# Mutating a minibinder against an ABC transporter

The target is an ABC transporter from Pseudomonadota, possibly a single domain of it.

Target sequence: MSGGERQRVHIARALAQRPQILLLDEPTNHLDIQHQLTILGLVRALPVTTVIALHDLNQALDCDRVAVMEKGRLVALGAPLEVLTPERLLSTFGVVAHWLTDPSDGAKILRLRSR

Starting binder sequence: SDEELAKALGDYKVIAVLKKPKKITGPPDVAHKDGSIDSVSSVGSEEKRLRKQAMIRLYFQILAHEEGKTNEEADEEFRKFIEANQ

Modelled complex:
């Protein structure tokens, strides 16, 4: 069973309990890009409130809300474009960020560089 | 402990939320880790437990933020939740 198939089984098992909310702890870790996109697409379609720990900021851009944490505490919550500002990305994440627009669909993406 | 929970999510600075946050009364279900099978039993179990609790604590902070409440008020609700679900 592939890592992607195992992760789908874990999500299905959690949903069978009919939870009030679903917590996903790095659900795309160790998966190839196709399985990462498949899992995130599945999760976005779920009717249940879902909280997702992600490493990839560009994956977070496709979510409804983003919580920014510092030292284990919530410091900002809101739409990705409102919260993931260049200033915050530099101060909290230590990265230089450029917002780009995908010409195919107008979606915003982040180009990240070390400072 | 508060320090253990603060460290449990490691260097995570961004957590994504889908759908509107809502109050919870029972333990959430967790899809742990990207399907990794290799578990070091006692150590891996404690780490997973702390990460789950840290995510639940963060969820209470998210709820409080939606209601205009403080992180301290969120911690109070988190402690009540943990106590009620022991």
């Amino acid at each position: 069973m592939s890592g992607g198939e195992r992760q789908r089984v874990h999500i299905a098992r959690a949903l069978a309990q009919r939870p009030q909310i679903l917590l996903l702890d790095e659900p795309t870790n160790h998966l190839d890009i196709q399985h990462q996109l498949t899992i995130l697409g599945l999760v976005r379609a779920l009717p249940v409130t879902t909280v997702i720990a992600l490493h990839d900021l560009n994956q977070a851009l496709d979510c409804d809300r983003v919580a920014v944490m510092e030292k284990g505490r919530l410091v900002a919550l809101g739409a990705p474009l409102e919260v993931l500002t260049p200033e915050r990305l530099l101060s909290t994440f230590g990265v230089v960020a450029h917002w780009l627009t995908d010409p195919s669909d107008g979606a915003k993406i982040l180009r990240l560089r070390s400072r | 402990s508060d320090e253990e929970l603060a460290k449990a999510l490691g260097d995570y600075k961004v957590i994504a939320v889908l759908k509107k946050p809502k109050k919870i009364t029972g333990p959430p279900d967790v899809a742990h880790k990207d399907g990794s099978i290799d578990s070091v039993s006692s150590v891996g179990s404690e780490e997973k437990r702390l990460r789950k609790q840290a995510m639940i604590r963060l969820y209470f902070q998210i709820l409080a933020h939606e209601e205009g409440k403080t992180n301290e008020e969120a911690d109070e609700e988190f402690r009540k939740f943990i106590e009620a679900n022991q």

Every structure and outcome here is a computational prediction, and no affinity has been measured.

## K20D

Q: The binder's loop residue Lys20 hydrogen-bonds through its backbone to target Thr49. What does reversing its charge do?

A: Predicted affinity is about the same, so the starting design remains the running best. Asp20 keeps the bond and adds a salt bridge to target Arg65, which apparently contributes little.

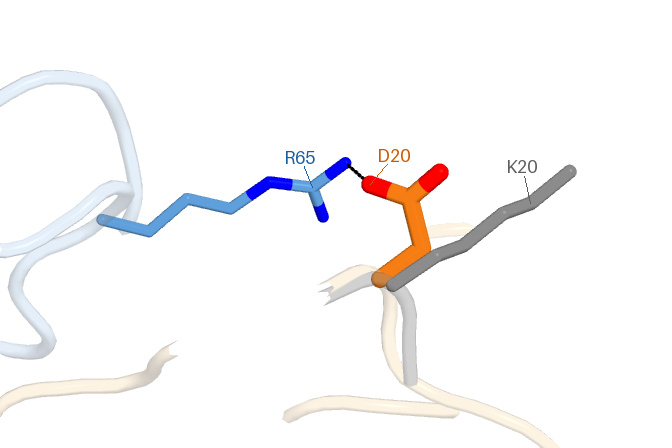
K20D beside target Arg65, with the old side chain gray, the new one orange and target residues blue. Dashes in these pictures mark polar contacts in a single prediction; a bond that most other predictions lack is treated as absent in the text.

## L18D, M55Y and Y59R

Q: Binder Leu18, on the first strand, touches target Val43, Arg44, Ile52 and Cys63. On the second helix, Met55 meets target Leu23, Asp25 and Val51, while Tyr59 covers Ile21 and Val51. How does replacing all three fare?

A: The modelled interaction gets much weaker, and the design is dropped. The binder shifts, Asp18 sits near the like charge of target Asp64, and both helix positions lose Val51. Repulsion and lost hydrophobic contact may both matter.

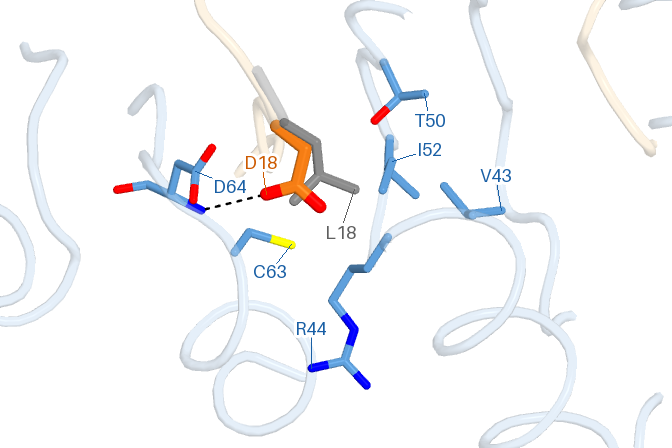
L18D among target Val43, Arg44, Thr50, Ile52, Cys63 and Asp64.

## I37V, R51I and Y59A

Q: Binder Ile37 has no consistent target contact, Arg51 forms salt bridges with target Asp25 and Glu26, and Tyr59 covers Ile21 and Val51. What follows from these smaller side chains?

A: Predicted affinity falls sharply, and the mutations are discarded. Val37 reaches target His10 and Ala14, but the salt bridges disappear and Ala59 only grazes Ile21. Either loss could be responsible.

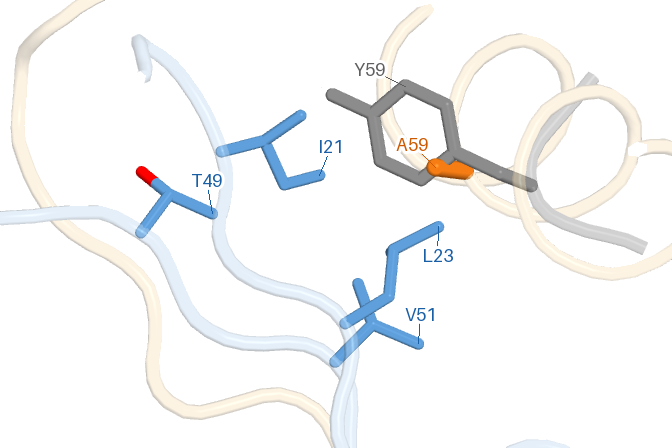
Y59A near target Ile21, Leu23, Thr49 and Val51.

## D29A

Q: On the binder's second strand, Asp29 lies against target Ala14, Gln17 and Pro19 and pairs its backbone with Leu23. How does alanine compare?

A: D29A is predicted to boost binding and gives the new running best. Ala29 loses Gln17 but adds a backbone hydrogen bond to target Ile21. A small, uncharged side chain probably fits this largely nonpolar spot better.

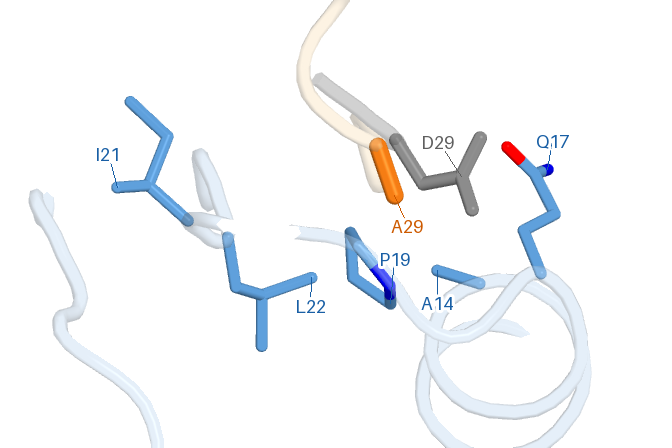
D29A with target Ala14, Gln17, Pro19, Ile21 and Leu22.

## P28I

Q: Next door, binder Pro28 rests on target Ile21 and Leu23. What happens with isoleucine?

A: Predicted affinity rises, and P28I joins the running best. Ile28 touches the same pair, while binder Pro27 gains backbone hydrogen bonds to target Gln20 and Ile21. Isoleucine suits strands better than proline does, which may let the pairing extend.

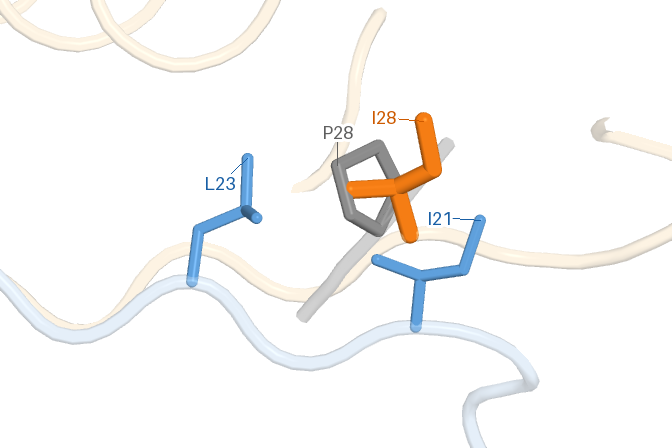
P28I against target Ile21 and Leu23.

## P21I

Q: Binder Pro21, in a loop, only brushes target Thr49. What does the same substitution do here?

A: The modelled interaction is essentially unchanged, so Pro21 stays. Ile21 of the binder skims target Thr49, Arg65 and Leu77, probably too lightly to matter.

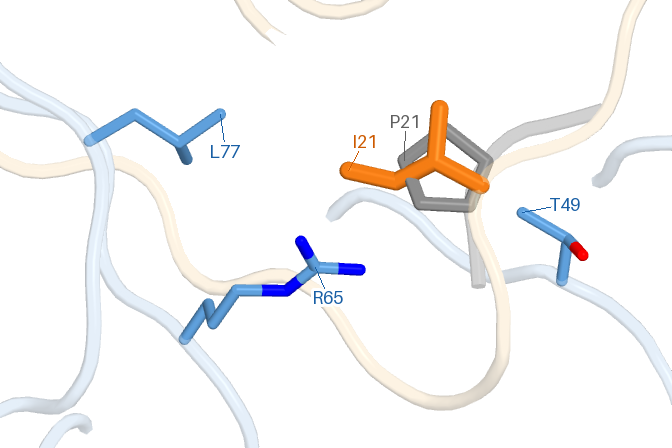
P21I near target Thr49, Arg65 and Leu77.

## M55L

Q: In the running best, binder Met55 contacts target Leu23 and Ala53. How does leucine fare?

A: Predicted affinity holds level, and Met55 is retained. Leu55 leans on target Asp25 instead, suggesting that methionine's particular contacts are dispensable.

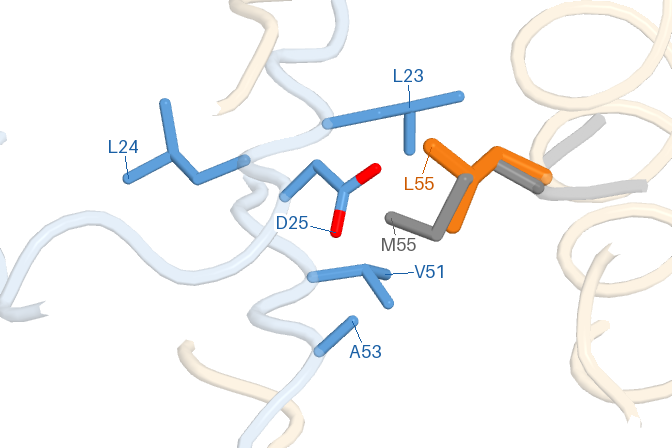
M55L with target Leu23, Asp25, Val51 and Ala53.

## E77Y

Q: Glu77, on the binder's third helix, makes no lasting contact with the target. What does an aromatic ring change?

A: Predicted binding hardly moves, and the running best stands. Tyr77 finds no partner either, presumably because it is too far away.

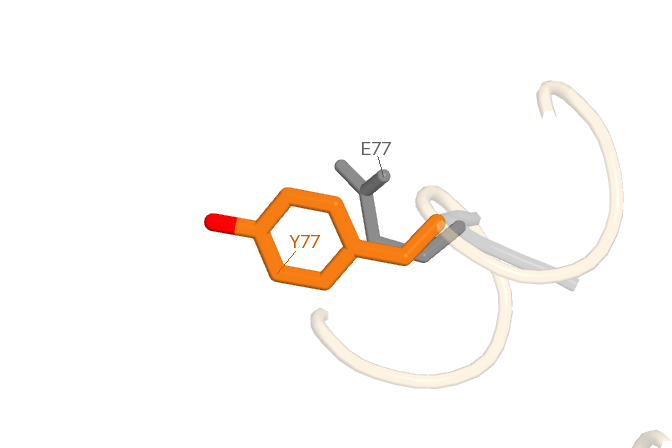
E77Y, with no target residue close enough to draw.

## D38E

Q: Asp38, on the binder's third strand, also lacks a regular target contact. What comes of lengthening it?

A: The modelled interaction stays much as it was, so Asp38 remains. Glu38 still has no partner, and a backbone bond gained between binder Lys33 and target Asp25 brings no evident benefit.

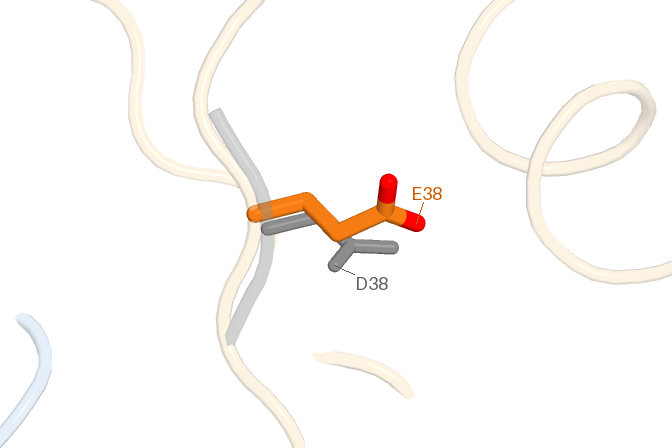
D38E, with no target residue within drawing range.

## A6R

Q: Ala6, on the binder's first helix, just reaches target Lys71 and Gly72. How does arginine do?

A: Predicted affinity is similar, and A6R is left behind. Arg6 settles against target Gly72 and Arg73, but repulsion between the arginines may offset the added contact.

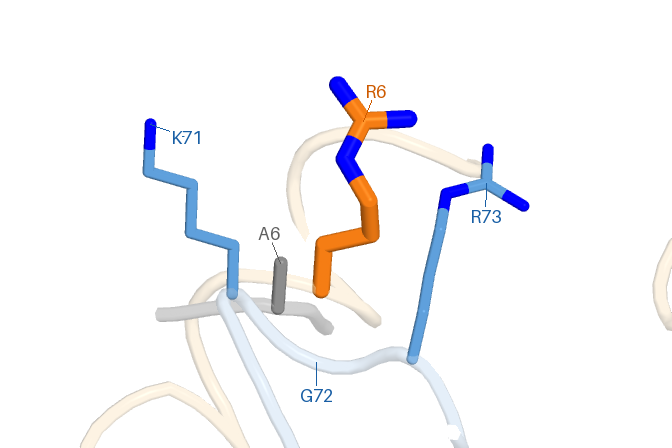
A6R beside target Lys71, Gly72 and Arg73.

## I28A, V30I and E66D

Q: Binder Ile28 touches target Ile21 and Leu23, Val30 touches Leu23, and Glu66 forms a salt bridge with Arg65 while contacting Leu77. What do these mutations do together?

A: They are predicted to diminish binding greatly and are rejected. Ile30 keeps Leu23, and Asp66 keeps the bridge but loses Leu77. Ala28 makes only glancing contact, and binder Pro27 loses its bond to target Ile21. A loosened strand is plausible, though no mutation is isolated.

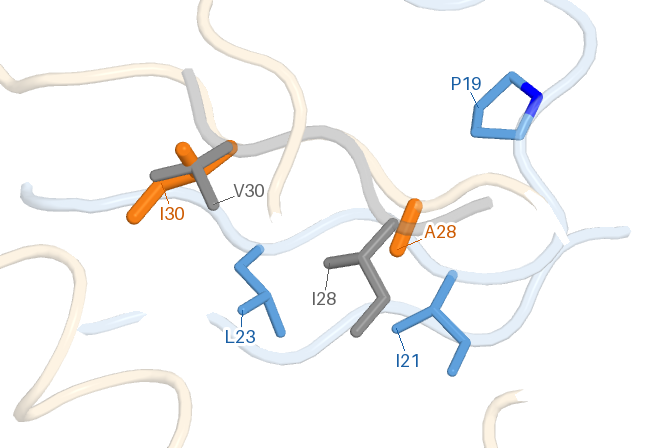
I28A and V30I near target Pro19, Ile21 and Leu23.

## Y12H, L18N and K52R

Q: Binder Tyr12 hydrogen-bonds to target Asp25 and Glu26 and touches Ala53, Leu54 and His55. Leu18 sits among target Val43, Arg44, Thr50, Ile52 and Cys63, while Lys52 has no stable contact. How does this combination compare?

A: Predicted affinity is higher, and all three mutations enter the running best. His12 bonds to the backbone of target Thr92 and touches Phe93. Asn18 trades hydrophobic contacts for an extra hydrogen bond to Thr50, and Arg52 remains unpartnered. Binder Ala6 and Asp11 gain backbone bonds to target Gly72 and Lys71, respectively. The first strand may be better seated, but the credit cannot be divided.

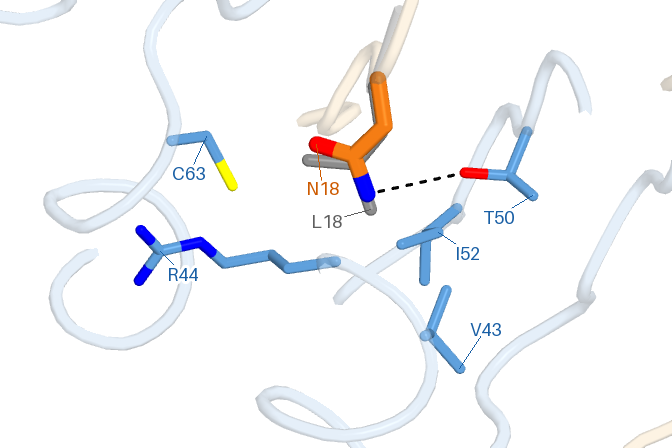
L18N among target Val43, Arg44, Thr50, Ile52 and Cys63.

## H12N, K13V and I28D

Q: Binder His12 engages target Thr92 and Phe93. Lys13 forms a salt bridge with target Glu26, touches Ala53 and pairs with Met69, while Ile28 covers Ile21 and Leu23. What happens when all three change?

A: Predicted affinity is lower, so the running best is kept. Asn12 switches to a backbone bond with target His55, Val13 retains only Ala53, and Asp28 leaves the hydrophobic pair. Both strands lose contacts, and either could explain the decline.

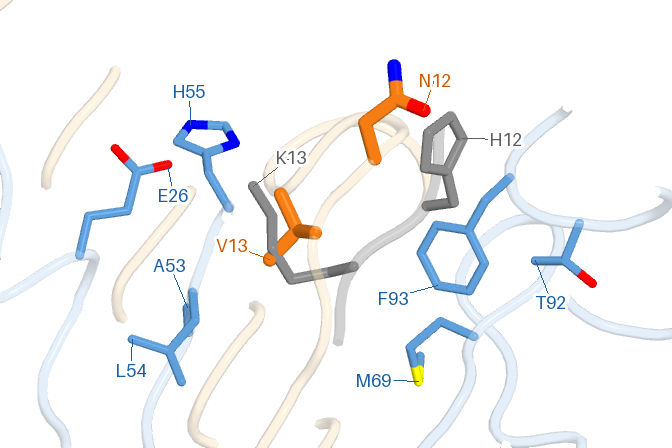
K13V and H12N with target Glu26, Ala53, His55, Met69, Thr92 and Phe93.

## K20S, P27S and I62M

Q: Binder Lys20 bonds through its backbone to target Thr49, as Pro27 does to Gln20 and Ile21. Ile62, on the second helix, contacts target Val51 and Leu74. What is the effect of two serines and a methionine?

A: The modelled interaction gets far weaker, and none is kept. Both serines preserve the bonds, and Met62 adds target Ala67 and Leu77. Binder Val14 loses its pairing with target Leu54, but the contacts do not clearly explain so large a fall.

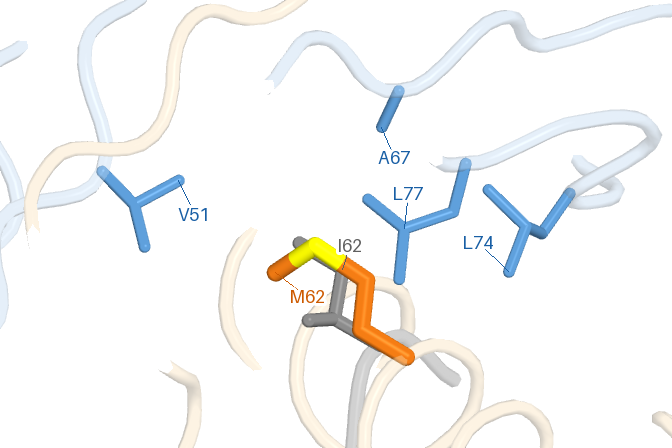
I62M with target Val51, Ala67, Leu74 and Leu77.

## A31I

Q: Binder Ala31 pairs its backbone with target Leu23 and Asp25. What does a bulkier side chain do?

A: Predicted affinity shows no clear change, so Ala31 stays. Ile31 keeps the pairing and reaches target Ile11, Ala14, Leu22 and Leu24. The contacts leave unexplained why this brings no gain.

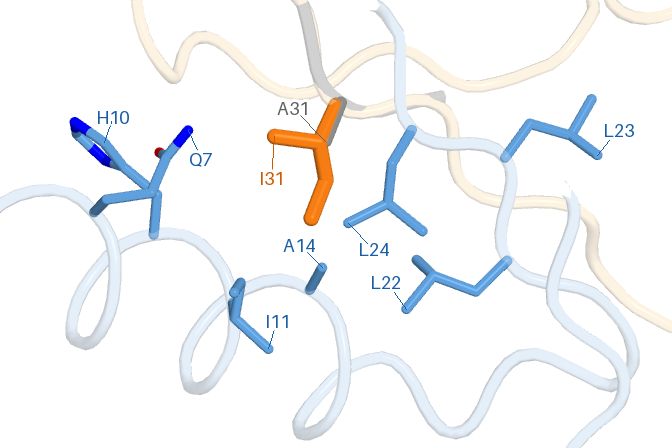
A31I among target Ile11, Ala14, Leu22, Leu23 and Leu24.

## N18T

Q: Binder Asn18 hydrogen-bonds to target Thr50 through both backbone and side chain. How does threonine compare?

A: The two are about equal in predicted binding, and Asn18 remains. Thr18 also bonds to Thr50, so either small, neutral polar residue seems adequate.

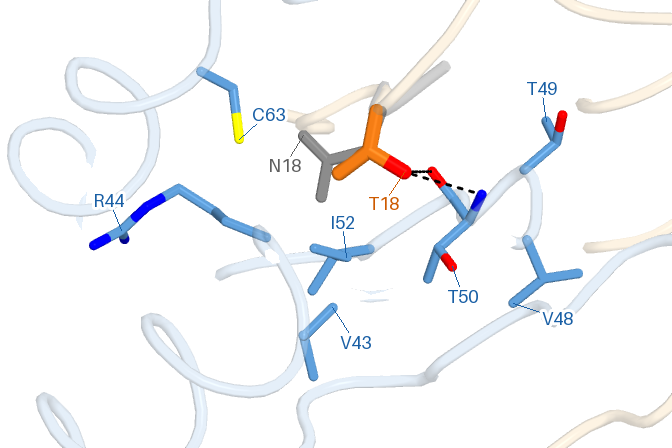
N18T near target Val48, Thr49, Thr50 and Ile52.

## I28V

Q: Binder Ile28 lies across target Ile21 and Leu23. What does removing one methyl group do?

A: Predicted affinity is steady, and Ile28 is retained. Val28 touches both residues, suggesting that a branched hydrophobic side chain matters more than its exact length.

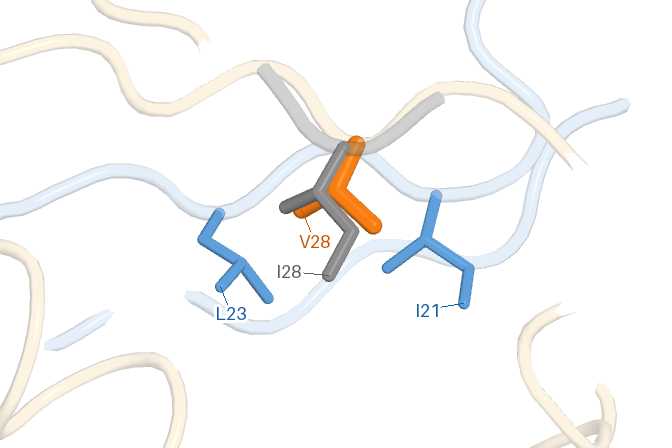
I28V against target Ile21 and Leu23.

## I24H, V30M and Q61Y

Q: Binder Ile24 contacts target Ile21, Val30 contacts Leu23, and Gln61 hydrogen-bonds to the backbone of Leu74. How do these larger replacements fare?

A: Predicted affinity falls steeply, and the design is set aside. His24 loses Ile21, Met30 adds target Asp25, and Tyr61 bonds to Arg73 instead of Leu74. Binder Ala6 and Asp11 also lose their backbone bonds. The added bulk may unseat that region, though the cause is not isolated.

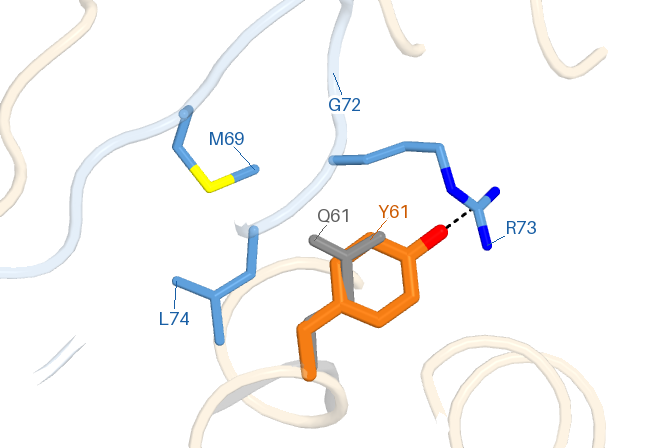
Q61Y near target Met69, Gly72, Arg73 and Leu74.

## What this target wants from a binder

The best design overall carries Y12H, L18N, P28I, D29A and K52R. Its interface is modelled with confidence, and its predicted affinity is far higher than the starting design's.

Final binder sequence: SDEELAKALGDHKVIAVNKKPKKITGPIAVAHKDGSIDSVSSVGSEEKRLRRQAMIRLYFQILAHEEGKTNEEADEEFRKFIEANQ

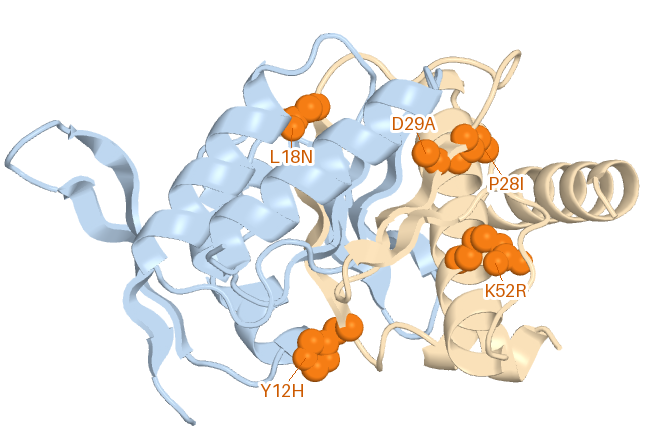
The final complex, with the target pale blue, the binder pale orange and the changed side chains as orange spheres.

The predictions favor a binder that pairs backbones with the target's strands. Binder residues 13 to 18 run along target Thr50 to Leu54 and Arg65 to Met69, while residues 27 to 33 follow Gln20 to Asp25. The clearest preferences are isoleucine or valine at binder position 28 and alanine over aspartate at 29. Asparagine or threonine suits 18, and histidine at 12 has support only in combination.

On the binder's second helix, the predictions favor keeping Tyr59 and Ile62 over the hydrophobic surface around target Val51, and Gln61 bonded to Leu74. They also favor keeping binder Arg51 and Lys13 beside the target's acidic Asp25 and Glu26. This evidence comes from grouped mutations, as does the caution against aspartate at binder positions 18 and 28 or alanine at 28 and 59. Extra contacts at 6, 20 or 31 bring no predicted gain by themselves, nor do the mutations away from the interface at 38 and 77.